Fitting an antibody Fv to a MerR-type protein

A glycine in a short loop between helices marks this site on a bacterial HTH MerR-type domain-containing protein. Having no side chain, it offers an antibody bare backbone, with glutamates close by on either side. All structures here are predictions, and each effect on binding is judged from a computed interface score rather than measured.

The target sequence is: MEKRNEDYSALLDVELLKKLVVGIGEVSRITGIPIRKIRYWEEKGIIQSQKDKEGTTRRYDYMNIKKILLIQEMLEEGFTLEASVKKVEKRLLTLNDMFKNLSNHLEDKSSNSEEK

The starting Fv, numbered sequentially along each chain, is: VH: QVQLVQSGAEVKKPGASVKVSCKASGYNFLTSNIHWVRQAPGQGLEWMGRIYPKKGSTKYAPRLQDRVTMTRDTSTSTVYMELSSLRSEDTAVYYCARQDIDSPDDLYAFDYWGQGTTVTVSS VL: DVVMTQSPLSLPVTLGQPASISCKSSQSLLHSDGTSDLNWFQQRPGQSPRRLIYKASNRASGVPDRFSGSGSGTDFTLKISRVEAEDVGVYYCMQLLDYPRTFGQGTRLEIK

Co-folded model of the target and the binder:
């Protein structure tokens, strides 16, 4: 019937975000970062991919794309790669905790609704 | 080939300003930082600040931040460093240097330098 | 500010002999991947600085293999295995850990 303030859940669907994955070519287009840099960062363990349904193509989720963008921002400020990674990982831990708190809040609302 | 070509020597009086240019070629101007470093006669190197040409964003050495301004012109692939309220202590050779962020390992490192611009501040 | 301290400040060397320059930082430059944010530069008389070494031990393109860098954390060394006449100049270390970027005082290498 109505989509009120609970429609935050539609805008901030954490489960959908986990499923939204793209290939390395799309990551490069989205971020503006050359494929060889993305591969190098993955090789160093800075970012991680997952396999597609056929297990043949690397896919990158929202959090890895965000990490790439934030690392690039720090590099643009003139930090080294490792300094940038350290700063971004610290920032992402805070963001991840925020997503966890929002996800738990939305699940709690869902549980309460089901009781009725 | 990567080149950074700076403007010519300047002679200034105390209290004036100087604007030194650094024209880049042979690489993607927008995606590398340009740093400015100066060297007083017989002295070592002093970092002054940097500019990121794509965004025009800057970071300055705290000792100079009230007197230095860095800008760029993306249409000519040129960065500028302006130092105001000049003093005799500002007599130095001024260098621009590139920090490449296009490489996979981002290797920073002041890998190309301009030829230097001598600025002399005398009464 | 991260303070970089070089020694010696003056280094007379006989042609063909090795040379060694020390650089110490007031803070660790070491990262978790084992790299250190330290570069070495050479400035020949009347010329702009030229990068020799990046990340403490990596030789820059076009730099002769007689130049090598070592060390990590706070203590770094630049070595020239056999000094040649063209090596005359001033050598600087620079940290890239933090802003402002800071250099060592320089080591003047001369042929005696």
């Amino acid at each position: 019937m109505e989509k009120r303030n609970e429609d935050y859940s539609a805008l901030l669907d954490v489960e959908l975000l986990k499923k939204l994955v793209v290939g390395i070519g799309e990551v490069s287009r989205i971020t503006g970062i050359p494929i060889r840099k993305i591969r190098y960062w993955e090789e160093k363990g800075i970012i991680q991919s997952q396999k597609d349904k056929e297990g043949t193509t690397r896919r990158y989720d929202y959090m890895n794309i965000k990490k790439i963008l934030l690392i690039q921002e720090m590099l643009e400020e003139g930090f080294t790669l490792e300094a940038s990674v350290k700063k971004v990982e610290k920032r992402l831990l805070t963001l991840n905790d925020m997503f966890k708190n929002l996800s738990n809040h939305l699940e709690d609302k869902s549980s309460n609704s089901e009781e009725k | 080939q990567v080149q950074l070509v700076q403007s010519g020597a300047e002679v200034k009086k105390p209290g004036a300003s100087v604007k030194v240019s650094c024209k880049a070629s042979g690489y993607n101007f927008l995606t590398s930082n340009i740093h400015w470093v100066r060297q007083a006669p017989g002295q070592g190197l002093e970092w002054m600040g940097r500019i990121y040409p794509k965004k025009g964003s800057t970071k300055y050495a705290p000792r100079l931040q009230d007197r230095v301004t860095m800008t760029r012109d993306t249409s000519t692939s040129t960065v500028y460093m302006e130092l105001s309220s000049l003093r005799s202590e500002d007599t130095a050779v001024y260098y621009c240097a590139r920090q490449d962020i296009d490489s996979p390992d981002d290797l920073y490192a002041f890998d190309y330098w301009g030829q230097g611009t001598t600025v002399t501040v005398s009464s | 500010d991260v303070v970089m301290t070089q020694s010696p400040l003056s280094l007379p060397v006989t042609l063909g002999q090795p040379a060694s320059i020390s650089c110490k930082s007031s803070q660790s430059l070491l990262h978790s991947d084992g790299t250190s944010d330290l570069n070495w530069f050479q400035q020949r008389p009347g010329q702009s600085p030229r990068r020799l070494i990046y990340k403490a031990s990596n030789r820059a393109s076009g730099v002769p293999d007689r130049f090598s860098g070592s060390g990590s954390g706070t203590d770094f060394t630049l070595k020239i295995s056999r000094v040649e006449a063209e090596d005359v100049g001033v050598y600087y270390c620079m940290q890239l850990l933090d802003y402002p970027r800071t250099f060592g005082q320089g080591t003047r290498l001369e042929i005696k």

Antibody residues carry the label VH or VL. The target's glycine, Gly78, forms hydrogen bonds with VH Gln99 and VL Arg101. Beside it, VH Arg50 meets target Glu77, while VH Asn33, Tyr52 and Lys55 surround target Glu76. The third VH loop reaches target Arg36, Lys37 and Tyr40, and VL covers target Thr80 and Glu82.

Round 1 puts arginine in place of VH Lys55, tyrosine in place of VH Ile101 and glutamine in place of VL Asp37. Predicted affinity falls sharply. The originals supply, respectively, a salt bridge to target Glu76, packing against Leu75 and Glu76, and a hydrogen bond to Thr80. The variant cannot be placed reliably, and no single replacement can be blamed.

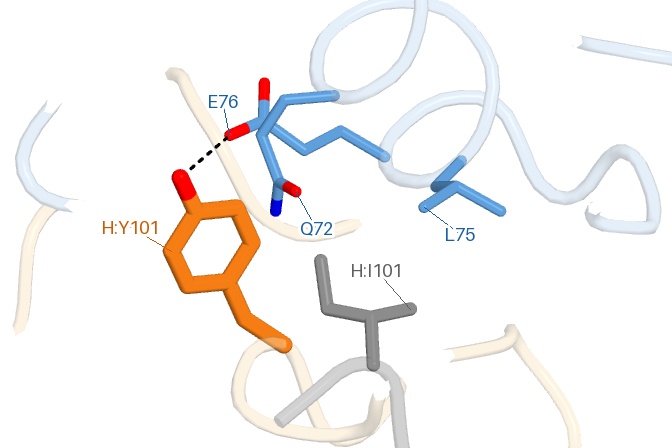
Tyrosine (orange) in place of VH Ile101 (gray), with target Gln72, Leu75 and Glu76 (blue). These views use one predicted model apiece and draw its polar contacts as dashes; the text goes by what most predictions agree on, which may be fewer bonds.

Round 2 tries tyrosine in place of VH Arg50. The result is far inferior by the score. Arginine lies against target Glu77 and hydrogen-bonds to its backbone; with tyrosine, no dependable complex emerges. A long, positive side chain probably suits this acidic stretch better than a neutral ring.

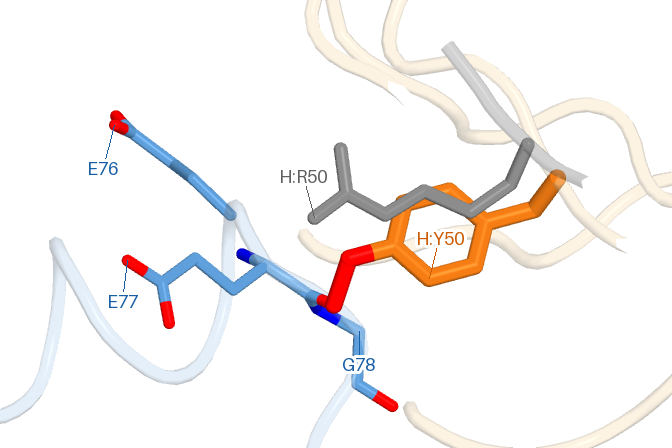
Tyrosine in place of VH Arg50, with target Glu76, Glu77 and Gly78.

Round 3 brings arginine in place of both VH Tyr52 and VL Asp33, and phenylalanine in place of VH Pro104. Predicted affinity holds about level. VH Arg52 gains salt bridges to target Glu76 and Glu77, and VL Arg33 trades a bridge to target Lys44 for one to Glu82. Phenylalanine keeps proline's packing partners, while VH Ile101 leaves target Leu75. Gains and losses may cancel, and the starting design stays.

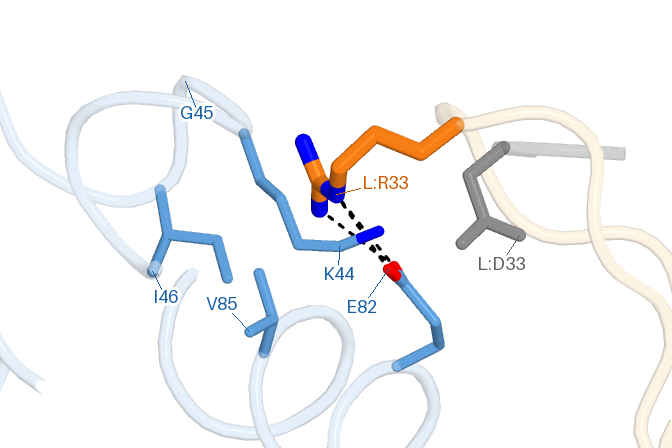
Arginine in place of VL Asp33, with target Lys44, Gly45, Ile46, Glu82 and Val85.

Round 4 combines tyrosine in place of VH Asn33, glutamine in place of VH Arg50 and leucine in place of VH Pro104. A large fall in predicted affinity follows. The asparagine and arginine originally bond to the backbone of target Glu76 and Glu77, but the variant's position is uncertain. Losing arginine may suffice, as round 2 suggests.

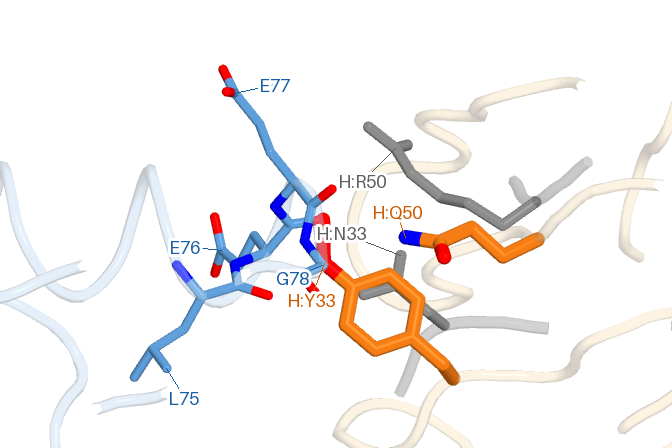
Tyrosine in place of VH Asn33 and glutamine in place of VH Arg50, with target Leu75 through Gly78.

Round 5 sets histidine in place of VH Arg50, serine in place of VH Tyr52 and threonine in place of VH Tyr108. By the score, it is greatly inferior. The old side chains rest on target Glu77, Glu76 and Thr80, respectively, and the smaller set yields no trustworthy arrangement. Arginine's loss is again a suspect, though not isolated.

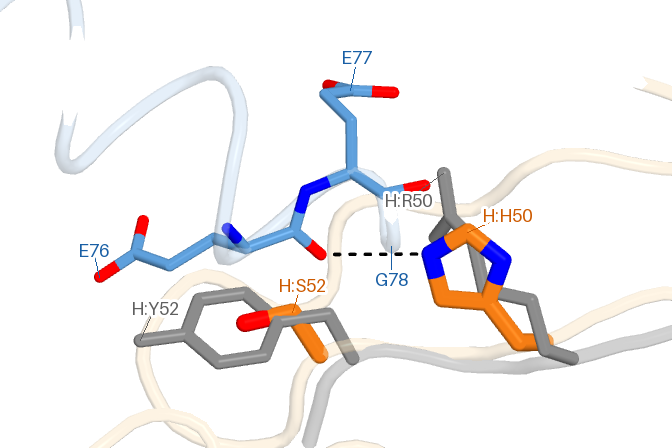
Histidine in place of VH Arg50 and serine in place of VH Tyr52, with target Glu76, Glu77 and Gly78.

Round 6 uses isoleucine in place of VH Asp105. The score hardly moves, and the replacement is not kept. Packing against target Tyr40 disappears, but VH Tyr108 and VL Lys55 gain polar contacts with target Glu82, perhaps compensating.

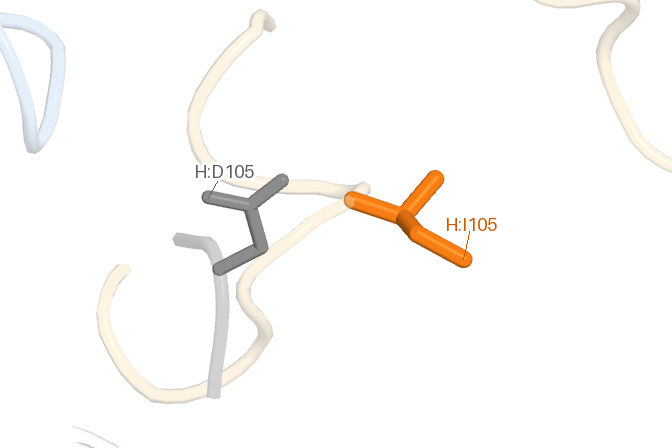
Isoleucine in place of VH Asp105, with the old binder laid onto the new pose and no target residue close enough to draw.

In round 7, aspartate in place of VH Pro104 leaves predicted affinity essentially unchanged. Proline's packing against target Arg36 and Lys37 gives way to a salt bridge with Arg36 and a backbone hydrogen bond to Tyr40. Pairing charges means stripping water from them, which may offset the gain. Proline stays.

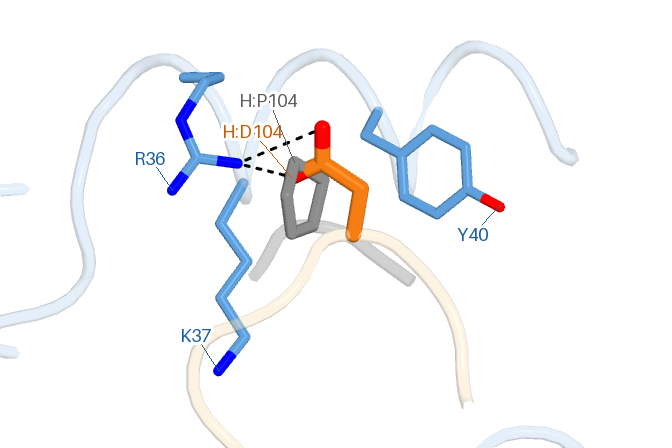
Aspartate in place of VH Pro104, with target Arg36, Lys37 and Tyr40.

Round 8 tests glycine in place of VH Gln99, and predicted affinity falls steeply. Glutamine presses against target Gly78 and bonds to its backbone; without it, the complex is not modelled with confidence. That contact probably anchors the antibody, although glycine might also loosen the VH loop.

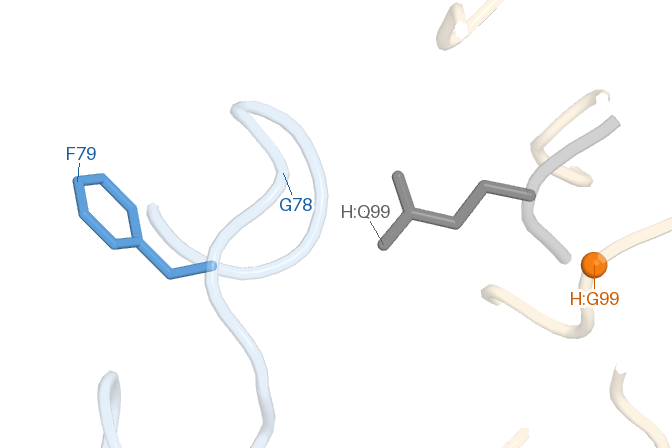
Glycine in place of VH Gln99, with target Gly78 and Phe79.

Round 9 tests glutamine in place of VH Ser103. Predicted affinity rises, making this the best design so far and the base for further replacements. Serine only grazes target Arg36 and Lys37, and glutamine only grazes Lys37, so the contacts do not explain the gain.

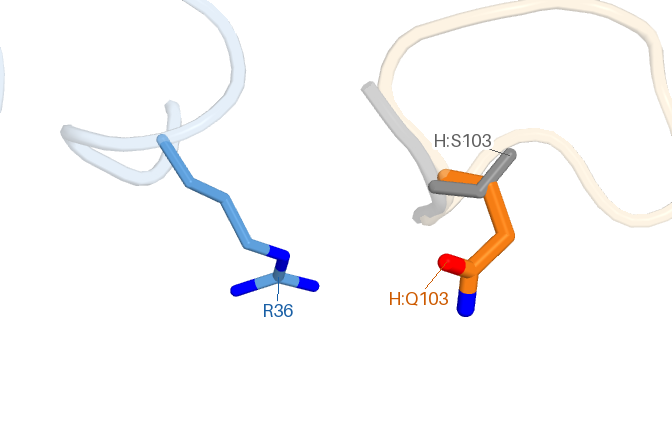
Glutamine in place of VH Ser103, with target Arg36.

Round 10 puts valine in place of VH Pro104, glycine in place of VH Asp106 and phenylalanine in place of VL Tyr99. It roughly ties with the best design so far and is set aside. Valine adds packing against target Arg36, while glycine gives up target Thr80 and Leu81. Phenylalanine still covers target Glu77 through Phe79, without tyrosine's hydrogen bonds. Nearby, VH Asp105 loses target Tyr40.

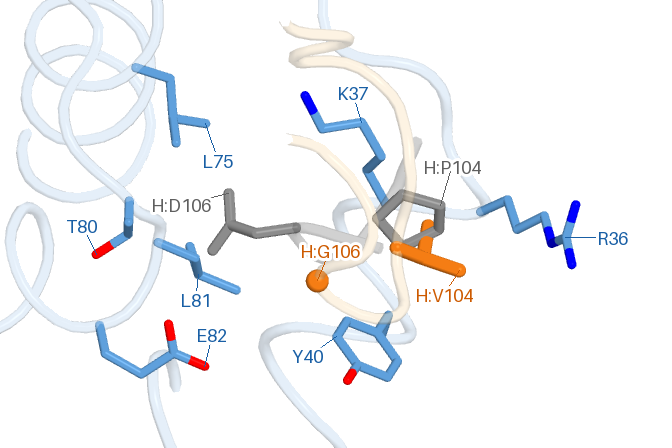
Valine in place of VH Pro104 and glycine in place of VH Asp106, with target residues including Arg36, Lys37, Tyr40, Thr80 and Leu81.

In round 11, glycine in place of VH Asp105 is inferior by the score. In the best design so far, this aspartate both touches and hydrogen-bonds to target Tyr40; glycine does neither, and VH Asp106 stops packing against target Leu81. Isoleucine lost Tyr40 without penalty in an earlier background, so added flexibility or the since-acquired hydrogen bond may account for the difference.

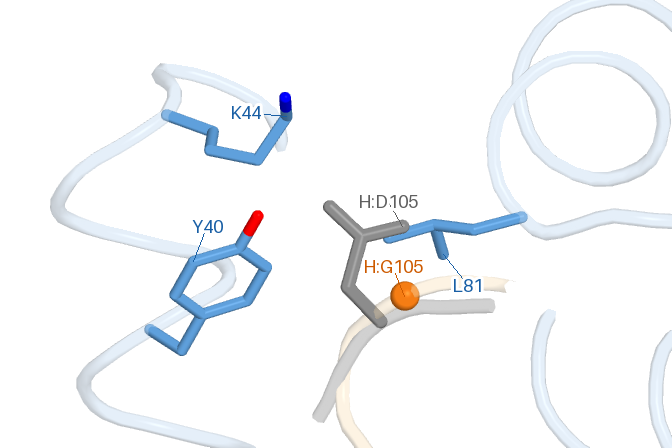
Glycine in place of VH Asp105, with target Tyr40, Lys44 and Leu81.

Round 12 combines glycine in place of VH Asp106, asparagine in place of VL Asp33 and phenylalanine in place of VL Tyr99. Predicted affinity rises, and all three are carried forward. Glycine and phenylalanine behave as in round 10. Asparagine gives up the salt bridge to target Lys44 but turns a like-charge approach to target Glu82 into a hydrogen bond. Relieved repulsion is a plausible cause, though not isolated, since round 10 also replaced VH Pro104.

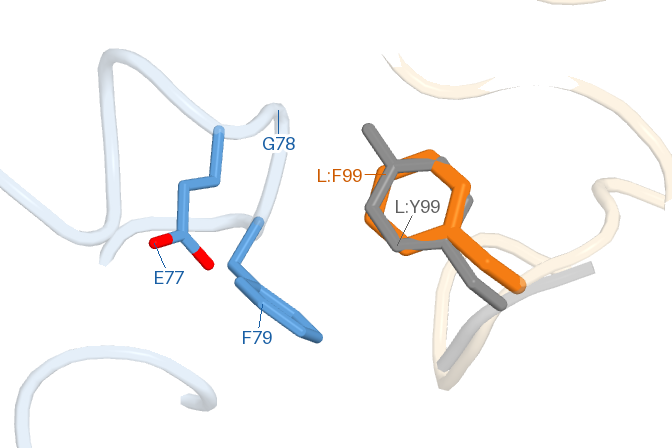
Phenylalanine in place of VL Tyr99, with target Glu77, Gly78 and Phe79.

Round 13 brings serine in place of VH Arg50 and asparagine in place of both VH Ile101 and VL Asp37. Predicted affinity falls. Serine loses the backbone of target Glu76 and Glu77. VH Asn101 keeps its backbone bond to target Lys37 but sheds the packing against Leu75 and Glu76. These losses apparently outweigh a new hydrogen bond from VL Asn37 to target Glu82.

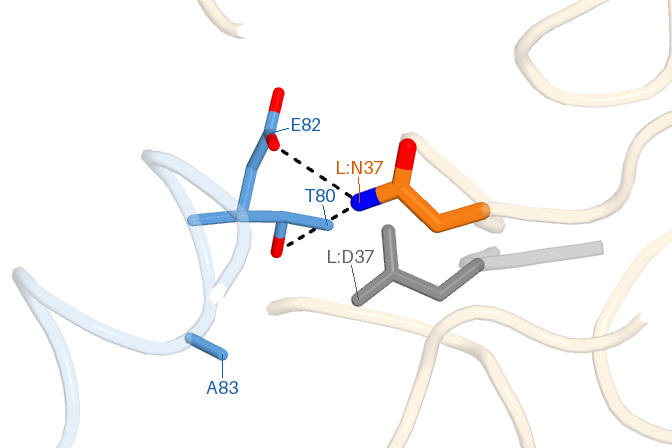
Asparagine in place of VL Asp37, with target Thr80, Glu82 and Ala83.

Round 14 tries glutamine in place of VH Asn33. The two are about equal by the score, so asparagine stays. The longer amide keeps the hydrogen bonds to the backbone of target Leu75 and Glu76, although VH Gln99 no longer packs against target Gly78.

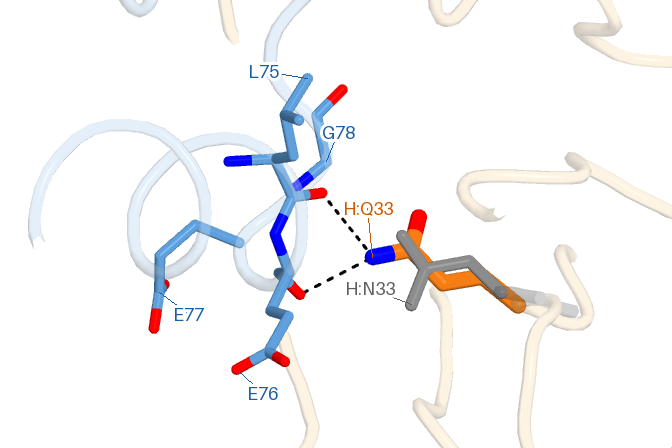
Glutamine in place of VH Asn33, with target Leu75 through Gly78.

With glycine in place of VH Tyr108 in round 15, predicted affinity is much the same, and tyrosine is retained. Neither residue makes lasting contact in this background, which probably explains the tolerance. VH Asp102 shifts its salt bridge from target Arg36 to Lys37.

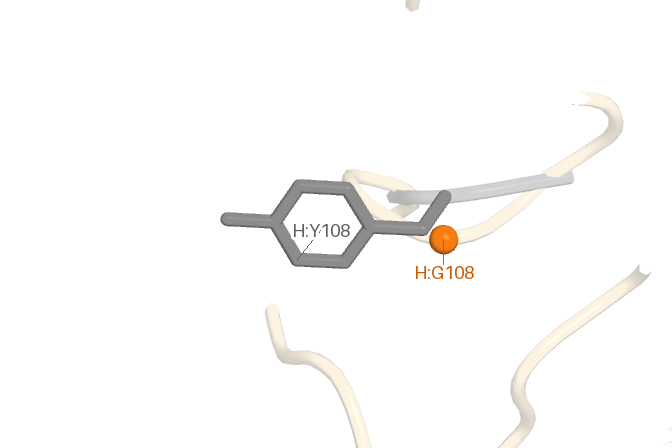
Glycine in place of VH Tyr108, with no target residue close enough to draw.

Round 16 tries leucine in place of VH Asn33. It is superior by the score and is kept. Asparagine's bonds to the backbone of target Leu75 and Glu76 vanish, as does the bond from VH Arg50 to Glu76, and leucine merely brushes the target. A nonpolar side chain may be cheaper to bury here, but the contacts themselves offer no explanation.

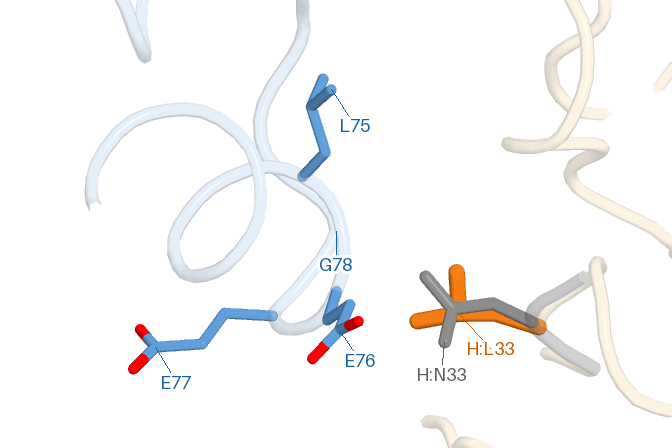
Leucine in place of VH Asn33, with target Leu75 through Gly78.

The best design overall comes from round 16: VH: QVQLVQSGAEVKKPGASVKVSCKASGYNFLTSLIHWVRQAPGQGLEWMGRIYPKKGSTKYAPRLQDRVTMTRDTSTSTVYMELSSLRSEDTAVYYCARQDIDQPDGLYAFDYWGQGTTVTVSS VL: DVVMTQSPLSLPVTLGQPASISCKSSQSLLHSNGTSDLNWFQQRPGQSPRRLIYKASNRASGVPDRFSGSGSGTDFTLKISRVEAEDVGVYYCMQLLDFPRTFGQGTRLEIK

It carries VH Leu33, Gln103 and Gly106, with VL Asn33 and Phe99. By the score it is far superior to the start, though its modelled interface is only moderately confident.

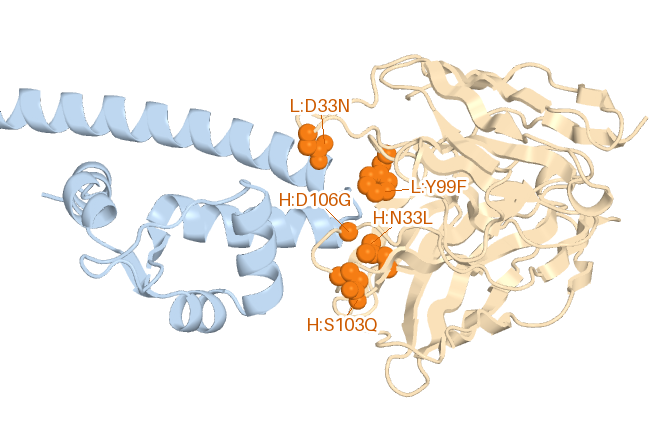
The final complex, with the target pale blue, the antibody pale orange and side chains that differ from the start as orange spheres.

The predictions favor a binder that reaches the backbone of target Glu77 and Gly78 with long polar side chains, VH Arg50 and VH Gln99. Around them, the favored design lays an aromatic ring at VL position 99 over target Glu77 through Phe79, with no need for a hydroxyl. It also retains nonpolar VH Ile101 against target Leu75, positive VH Lys55 at Glu76 and hydrogen-bonding VL Asp37 at Thr80, although none is tested alone. Near target Glu82, a neutral amide at VL position 33 appears suitable. VH Leu33 and Gln103 each raise predicted affinity despite scant contact, while VH positions 104, 106 and 108 seem more permissive. The predictions argue against replacing VH Arg50, putting glycine at VH position 99 or 105, and counting on extra salt bridges alone to improve the interface.